# Editing a minibinder against a Halomonas antitoxin domain protein

The target is the antitoxin Xre/MbcA/ParS-like toxin-binding domain-containing protein from Halomonas.

Target sequence: MSRQRYTEEFKVEAIKQVTERGHPVAEVVDAEAVLDYVVNVFEDADIAREWLHCEVPALSGSRPMDLLGTSRGRQSIREALGKIECGEFS

Starting binder: SDEELDRLVDEIVEAIKNRKSDEEIEKLLDKVQAAMEENIELSEEELKKRYNRIKEYLLKQPRLIRIFRKFQKFMARLLVRRRARKKQ

A model of the two together, with the target as the first chain:
Amino acid sequence: MSRQRYTEEFKVEAIKQVTERGHPVAEVVDAEAVLDYVVNVFEDADIAREWLHCEVPALSGSRPMDLLGTSRGRQSIREALGKIECGEFS
Amino acid sequence: SDEELDRLVDEIVEAIKNRKSDEEIEKLLDKVQAAMEENIELSEEELKKRYNRIKEYLLKQPRLIRIFRKFQKFMARLLVRRRARKKQ
């Protein structure tokens, strides 16, 4: 219960950034899927939250949080996470 | 103490090559992980070099896949924590 609820609160905070900019429902759904993937990769919601706010070299120094609002940004996040899953930590 | 980290890396690599038990290898991995956390002066590239060396040997033995996954997750989290602390 508490671990699952903590994960949901993390997603609500990140999704607010997307929702507050008036994005279509499909974009919000895709952003939620990306956030689920971040949590899956790190298996730690606190670490996932920290990663979203880090300037990530694989994203040209961008913060993943700032890329959630566009399909291109979300694809870039997915590609960075895929590299991490392959053991390439950039 | 990067010398201590390198000694531990040599030790776990030898244990893997000599086919020590999963338990012995995992205990050595725990020591490697602690040494990486304590060695705050190492760059990400220097940490990745040690990780990749151990990874190479872990991947040669399918029985060690759980231990590899544990190490992979540890590294991913460690690098995030290091990047977060540098921003402060």
């Amino acid at each position: 219960m508490s671990r699952q609820r903590y994960t949901e609160e993390f997603k609500v905070e990140a999704i607010k950034q997307v929702t507050e900019r008036g994005h279509p429902v499909a974009e919000v759904v895709d952003a939620e899927a990306v956030l689920d993937y971040v949590v899956n990769v790190f298996e730690d919601a606190d670490i996932a939250r920290e990663w979203l706010h880090c300037e990530v070299p694989a994203l040209s120094g961008s913060r993943p949080m700032d890329l959630l609002g566009t399909s291109r940004g979300r694809q870039s996040i997915r590609e960075a996470l895929g590299k991490i899953e392959c053991g390439e930590f950039s | 103490s990067d010398e201590e980290l390198d000694r531990l890396v040599d030790e776990i690599v030898e244990a893997i090559k000599n086919r020590k038990s999963d338990e012995e290898i995992e205990k050595l991995l725990d020591k490697v992980q602690a040494a990486m956390e304590e060695n705050i002066e190492l760059s990400e590239e220097e940490l990745k070099k040690r990780y990749n060396r151990i990874k190479e040997y872990l991947l040669k033995q399918p029985r060690l896949i759980r231990i590899f996954r544990k190490f992979q997750k540890f590294m991913a989290r460690l690098l995030v924590r290091r990047r977060a602390r540098k921003k402060q």

All structures and binding outcomes here are computed predictions, with none measured experimentally.

## Arg77Asp

Arg77, on the binder's fourth helix, hydrogen-bonds to the backbone of target Phe42 and rests against Ile47. With aspartate there, predicted affinity decreases sharply, so the starting design remains the baseline. The model cannot place this variant reliably. Aspartate probably lacks the reach, cannot donate the hydrogen bond, and is repelled by the target's Glu43 and Asp44.

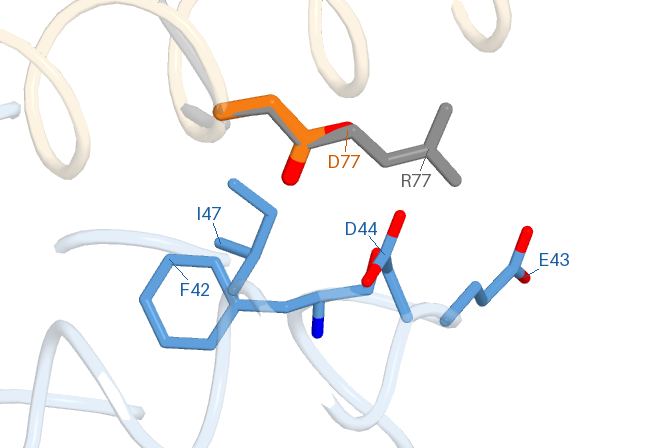
Arg77Asp overlaid on the baseline pose, with the old side chain gray, the new one orange, and target Phe42, Glu43, Asp44 and Ile47 blue. Only one of the repeated predictions is pictured each time, with dashes for its possible hydrogen bonds; the text follows the consensus of the predictions, so the two can differ.

## Arg77Phe

The same arginine, which touches target Phe42 and Ile47, becomes aromatic. This variant is far less likely to bind, by the model, and is dropped. Again no dependable pose emerges. Phenylalanine adds no negative charge, so the loss of arginine's own charge and hydrogen bonding may explain both results.

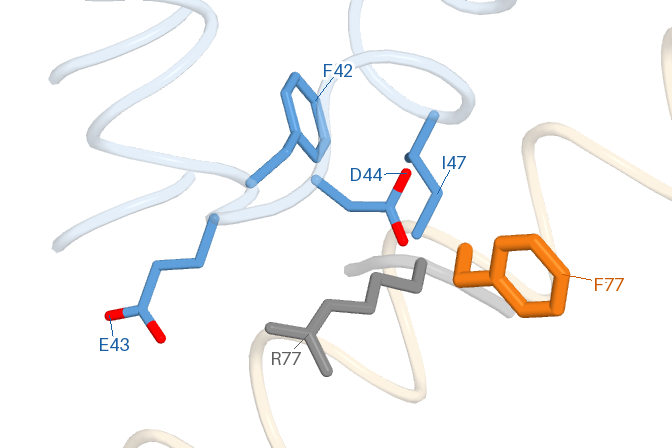
Arg77Phe near target Phe42, Glu43, Asp44 and Ile47.

## Leu79Met

Binder Leu79, also on helix 4, sits against target Phe89. Methionine comes out about level by the score, and leucine stays. Met79 still touches Phe89, suggesting that either nonpolar chain can serve. Binder Arg83 gains contact with target Pro57, while binder Lys48 loses its hydrogen bond to Phe89 and Ala76 its packing there.

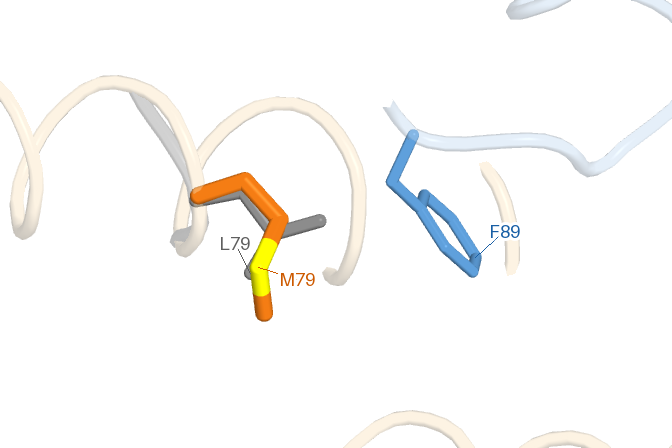
Leu79Met beside target Phe89.

## Lys55Ser, Gln72Phe and Ala76Ile

Lys55, on binder helix 3, grazes target Cys86 and Gly87. On helix 4, Gln72 hydrogen-bonds to the target backbone at Ile84 and Glu85, and Ala76 meets Phe42 and Phe89. Predicted affinity decreases steeply, leaving the baseline unchanged. The binding geometry becomes uncertain. Lost hydrogen bonds or crowding could be responsible, but the edits cannot be judged separately.

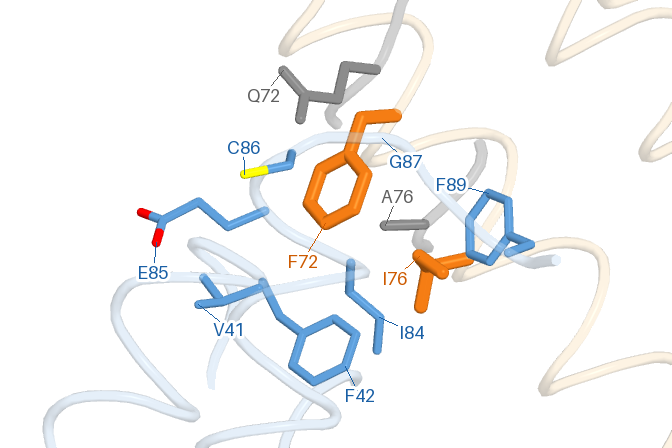
Gln72Phe and Ala76Ile with target Val41, Phe42, Ile84 through Gly87, and Phe89.

## Lys55Ser, Gln72Ile and Ala84Asn

This variant again replaces binder Lys55, near target Cys86 and Gly87, and Gln72, bonded to Ile84 and Glu85. It also changes binder Ala84, which brushes target Glu50 and Cys54 from helix 4. It is far inferior by the score and is discarded. No trustworthy pose results. Both triple variants remove Lys55 and Gln72, making those losses plausible but unproven causes.

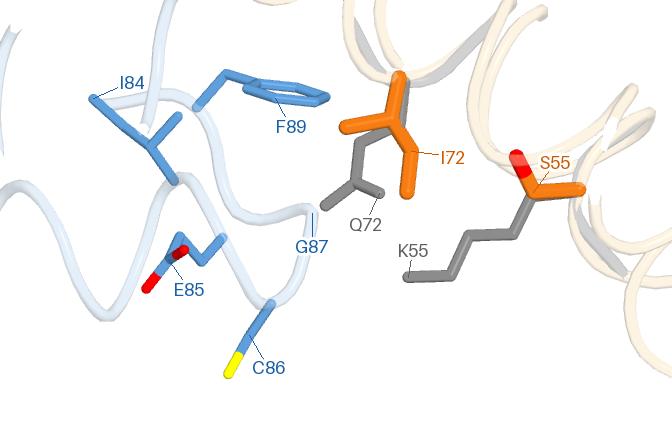
Gln72Ile and Lys55Ser overlaid on the baseline pose, with target Ile84 through Gly87 and Phe89.

## Tyr51His

Tyr51, on binder helix 3, leans on target Phe89. With histidine, predicted affinity increases greatly, and this becomes the baseline. His51 touches both Gly87 and Phe89. Binder Lys55 gains a hydrogen bond to the target's Cys86 backbone, while Gln72 gives up its bond to Glu85 and packs against Ile84 and Phe89. The smaller ring may let the target's C-terminal loop settle closer.

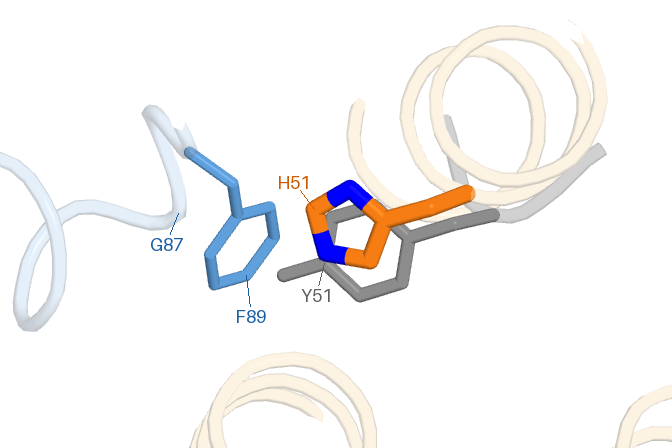
Tyr51His beside target Gly87 and Phe89.

## His51Ile

Binder His51, against target Gly87 and Phe89, becomes a branched aliphatic residue. By the model, binding is much less likely, so histidine stays. Ile51 keeps only Phe89. Binder Lys48 and Lys55 lose their hydrogen bonds to the target backbone, despite new contacts from Asn52 and Gln72. Being smaller than tyrosine is apparently insufficient: a compact, flat, polar ring seems to suit this loop.

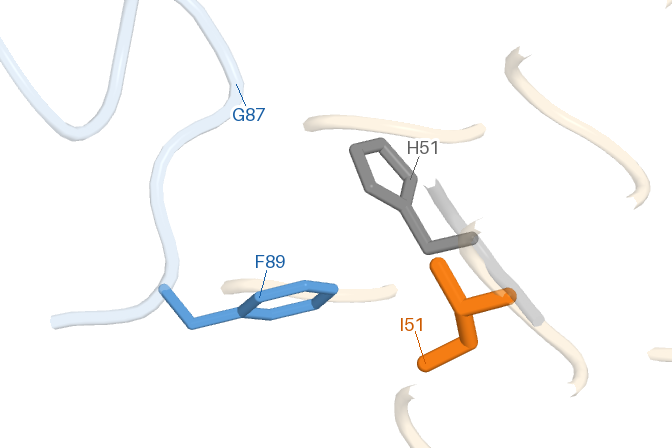
His51Ile beside target Gly87 and Phe89.

## Gln72Asn

In the baseline, binder Gln72 hydrogen-bonds to the target's Ile84 backbone and touches Ile84, Glu85 and Phe89. Asparagine is superior by the score and is carried forward. It bonds to the Glu85 backbone instead and lies against Gly87 and Phe89. Binder Ala84 gains contact with target Glu50, and Lys73 trades a hydrogen bond to Val41 for packing. An amide one carbon shorter probably fits this space more comfortably.

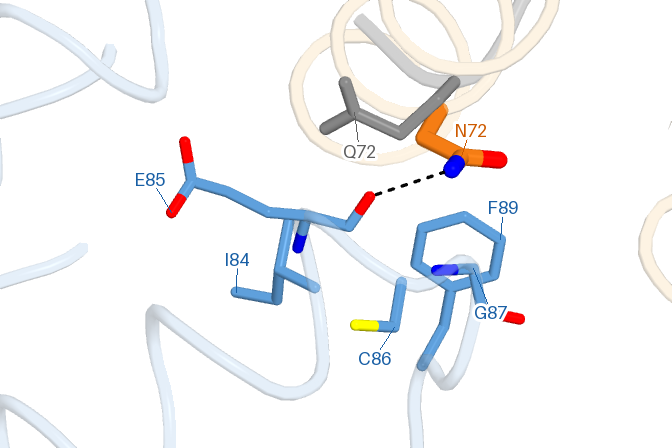
Gln72Asn with target Ile84 through Gly87 and Phe89.

## Lys73Arg, Met75Phe and Arg83Lys

These edits all lie on binder helix 4. Lys73 touches target Val41 and forms a salt bridge with Glu43, Met75 contacts Phe89, and Arg83 skims Pro57 and Ser90. Predicted affinity increases, and the whole set enters the baseline.

Arg73 keeps lysine's contacts, adds hydrogen bonds to Asn40 and forms a salt bridge with Glu85. Phe75 meets Phe89, and Lys83 meets Cys54. Binder Ala76 gains packing against target Ile84 and Phe89, although Asn72 loses Phe89. Arginine's broad charged group and the aromatic pairing could both help, but no edit is tested alone.

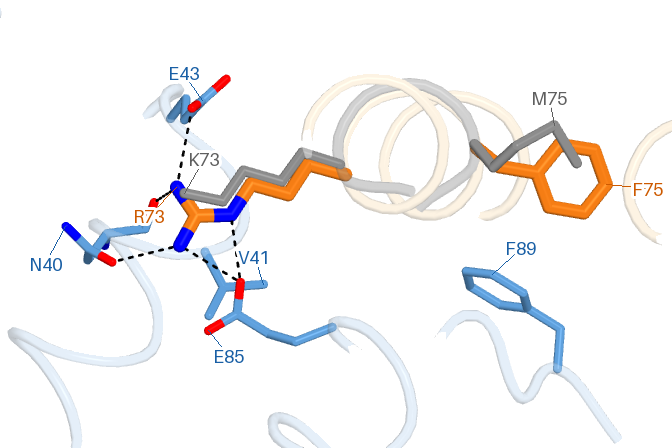
Lys73Arg and Met75Phe with target Asn40, Val41, Glu43, Glu85 and Phe89.

## Lys48Leu

From binder helix 3, Lys48 hydrogen-bonds to the backbone of target Phe89 and Ser90 and lies along Phe89. Predicted affinity is essentially unchanged with leucine, and lysine is retained. Leu48 preserves the Phe89 packing without the hydrogen bonds, while binder His51 loses contact with target Gly87. Nonpolar contact may be enough here.

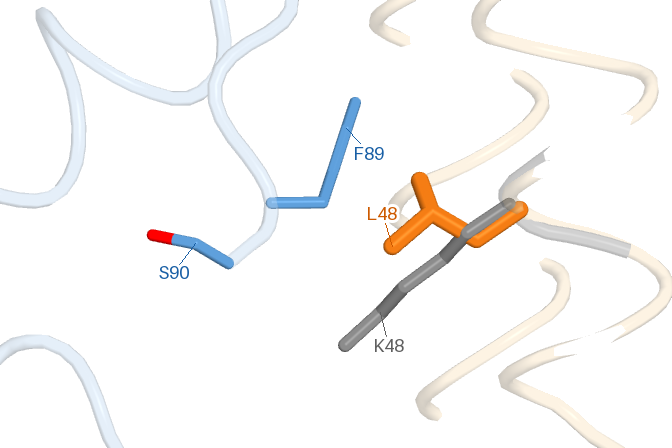
Lys48Leu beside target Phe89 and Ser90.

## Leu79Tyr

Binder Leu79, still against target Phe89, is exchanged for a larger aromatic residue. The variant is inferior by the score and is set aside. Tyr79 makes no consistent target contact. Binder Lys48 also loses its packing against target Phe89, as does Ala76 against Ile84. A rigid ring seems to fit poorly where leucine and methionine can adjust.

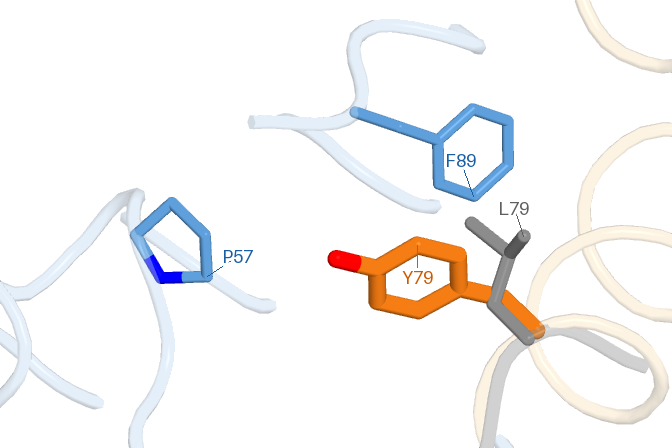
Leu79Tyr with target Pro57 and Phe89.

## Asn72Lys

Binder Asn72 bonds to the target's Glu85 backbone and touches Gly87. Lysine makes binding far less likely, by the model, so asparagine remains. Lys72 touches Ile84, Glu85 and Gly87 but forms no hydrogen bond. Binder Phe68 loses target Cys86, Ala76 loses Ile84, and Arg73 loses a bond to Asn40. New backbone bonds from binder Arg77 and Lys87 do not compensate. The long, charged chain probably disturbs a site suited to a short amide.

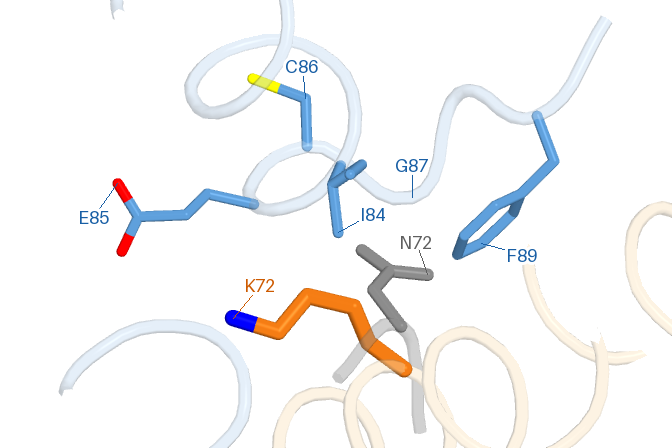
Asn72Lys with target Ile84 through Gly87 and Phe89.

## Lys48Phe, Arg73Asn and Val80Arg

Binder Lys48 holds target Phe89 and Ser90, and Arg73 engages Asn40, Val41, Glu43 and Glu85. Val80, on helix 4, nestles among target Phe42, Ile47, Glu50 and Trp51. Predicted affinity decreases drastically, and the baseline stands. The model finds no convincing arrangement. Putting a charge into Val80's largely nonpolar pocket and removing Arg73's salt bridges are both plausible causes.

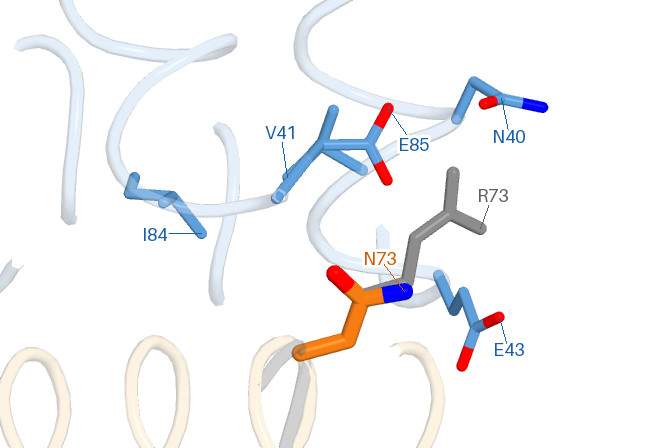
Arg73Asn overlaid on the baseline pose, with target Asn40, Val41, Glu43, Ile84 and Glu85.

## Asn72Tyr, Arg73Ser and Ala76Tyr

Binder Asn72 bonds to the target's Glu85 backbone, Arg73 pairs with Glu43 and Glu85, and Ala76 fits against Phe42, Ile84 and Phe89. By the score this combination is greatly inferior, and it is not kept. Its pose is unresolved. The tyrosines may crowd the interface while serine gives up the salt bridges, though their separate effects are unknown.

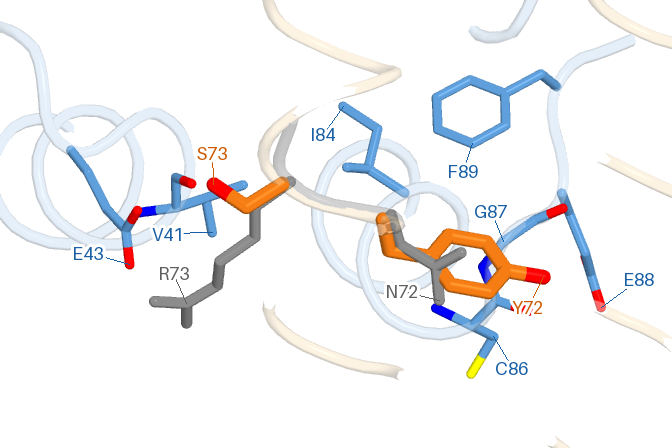
Asn72Tyr and Arg73Ser overlaid on the baseline pose, with target Val41, Glu43, Ile84 and Cys86 through Phe89.

## Lys87Gln

At the end of binder helix 4, Lys87 has only marginal contact with target Glu50 and His53. Glutamine is about as likely to bind, by the model, and the baseline keeps lysine. Gln87 has no lasting target contact, suggesting that this position contributes little.

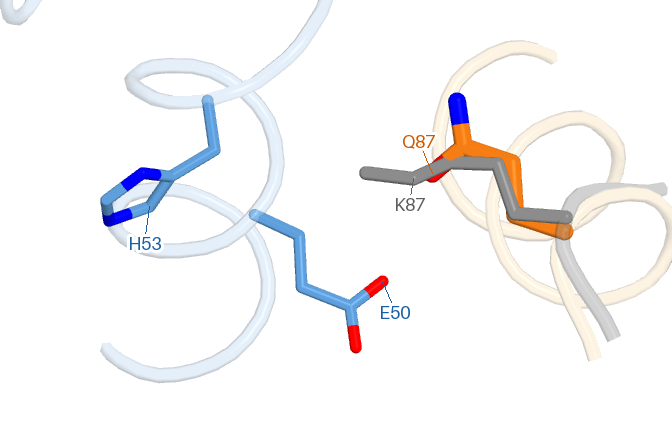
Lys87Gln near target Glu50 and His53.

## Lys55Ala

Binder Lys55 now lies against target Gly87 and hydrogen-bonds to its backbone. With alanine, predicted affinity decreases, so lysine stays. Ala55 has no stable target contact, probably because its methyl group can neither reach the loop nor donate a hydrogen bond.

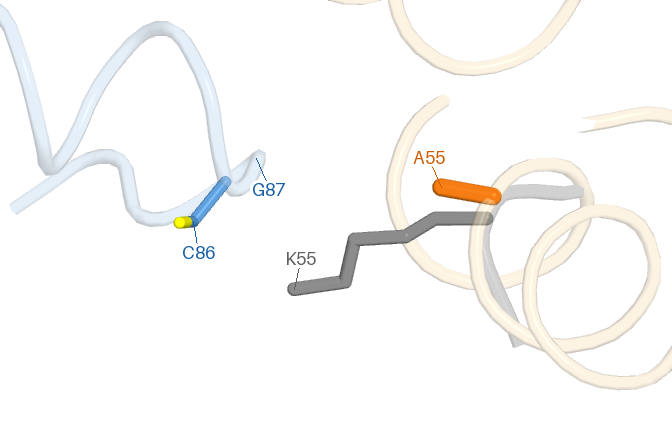
Lys55Ala near target Cys86 and Gly87.

## The final design and what the target wants

The best design carries Tyr51His, Gln72Asn, Lys73Arg, Met75Phe and Arg83Lys. It is far superior to the start by the score, and its interface is modelled with confidence.

Final binder: SDEELDRLVDEIVEAIKNRKSDEEIEKLLDKVQAAMEENIELSEEELKKRHNRIKEYLLKQPRLIRIFRKFNRFFARLLVRRKARKKQ

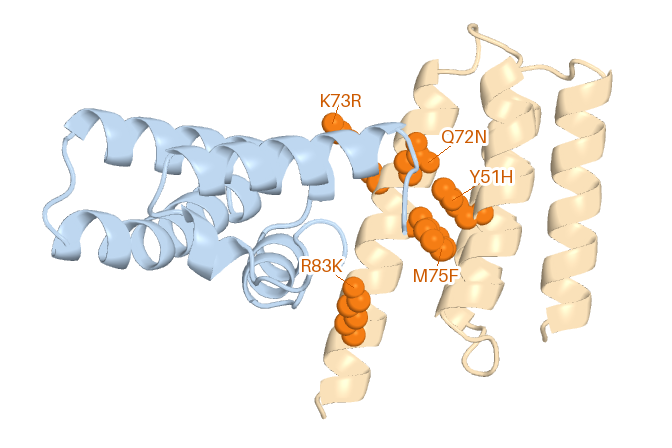
The final complex, with the target pale blue, the binder pale orange and side chains changed from the start as orange spheres.

The predictions favor a binder that surrounds target Phe89 and hydrogen-bonds to the nearby backbone. Single edits support a compact polar ring at binder position 51, a short amide at 72, a long hydrogen-bond donor at 55, and leucine or methionine at 79. Position 48 accepts lysine or leucine against Phe89, and position 87 appears tolerant.

Facing the target's acidic patch around Glu43, the model favors arginine at binder position 77. Arg73 suits the same patch, although its support comes only from combined edits, as does that for Phe75 and Lys83. Small, nonpolar Ala76 and Val80 fit against target Phe42 and look worth preserving, though neither is tested alone.

On the binder, the predictions argue against aspartate or phenylalanine at 77, isoleucine at 51, lysine at 72, tyrosine at 79 and alanine at 55. Less certainly, they also discourage bulk at 72 and 76 and a large charged residue at 80.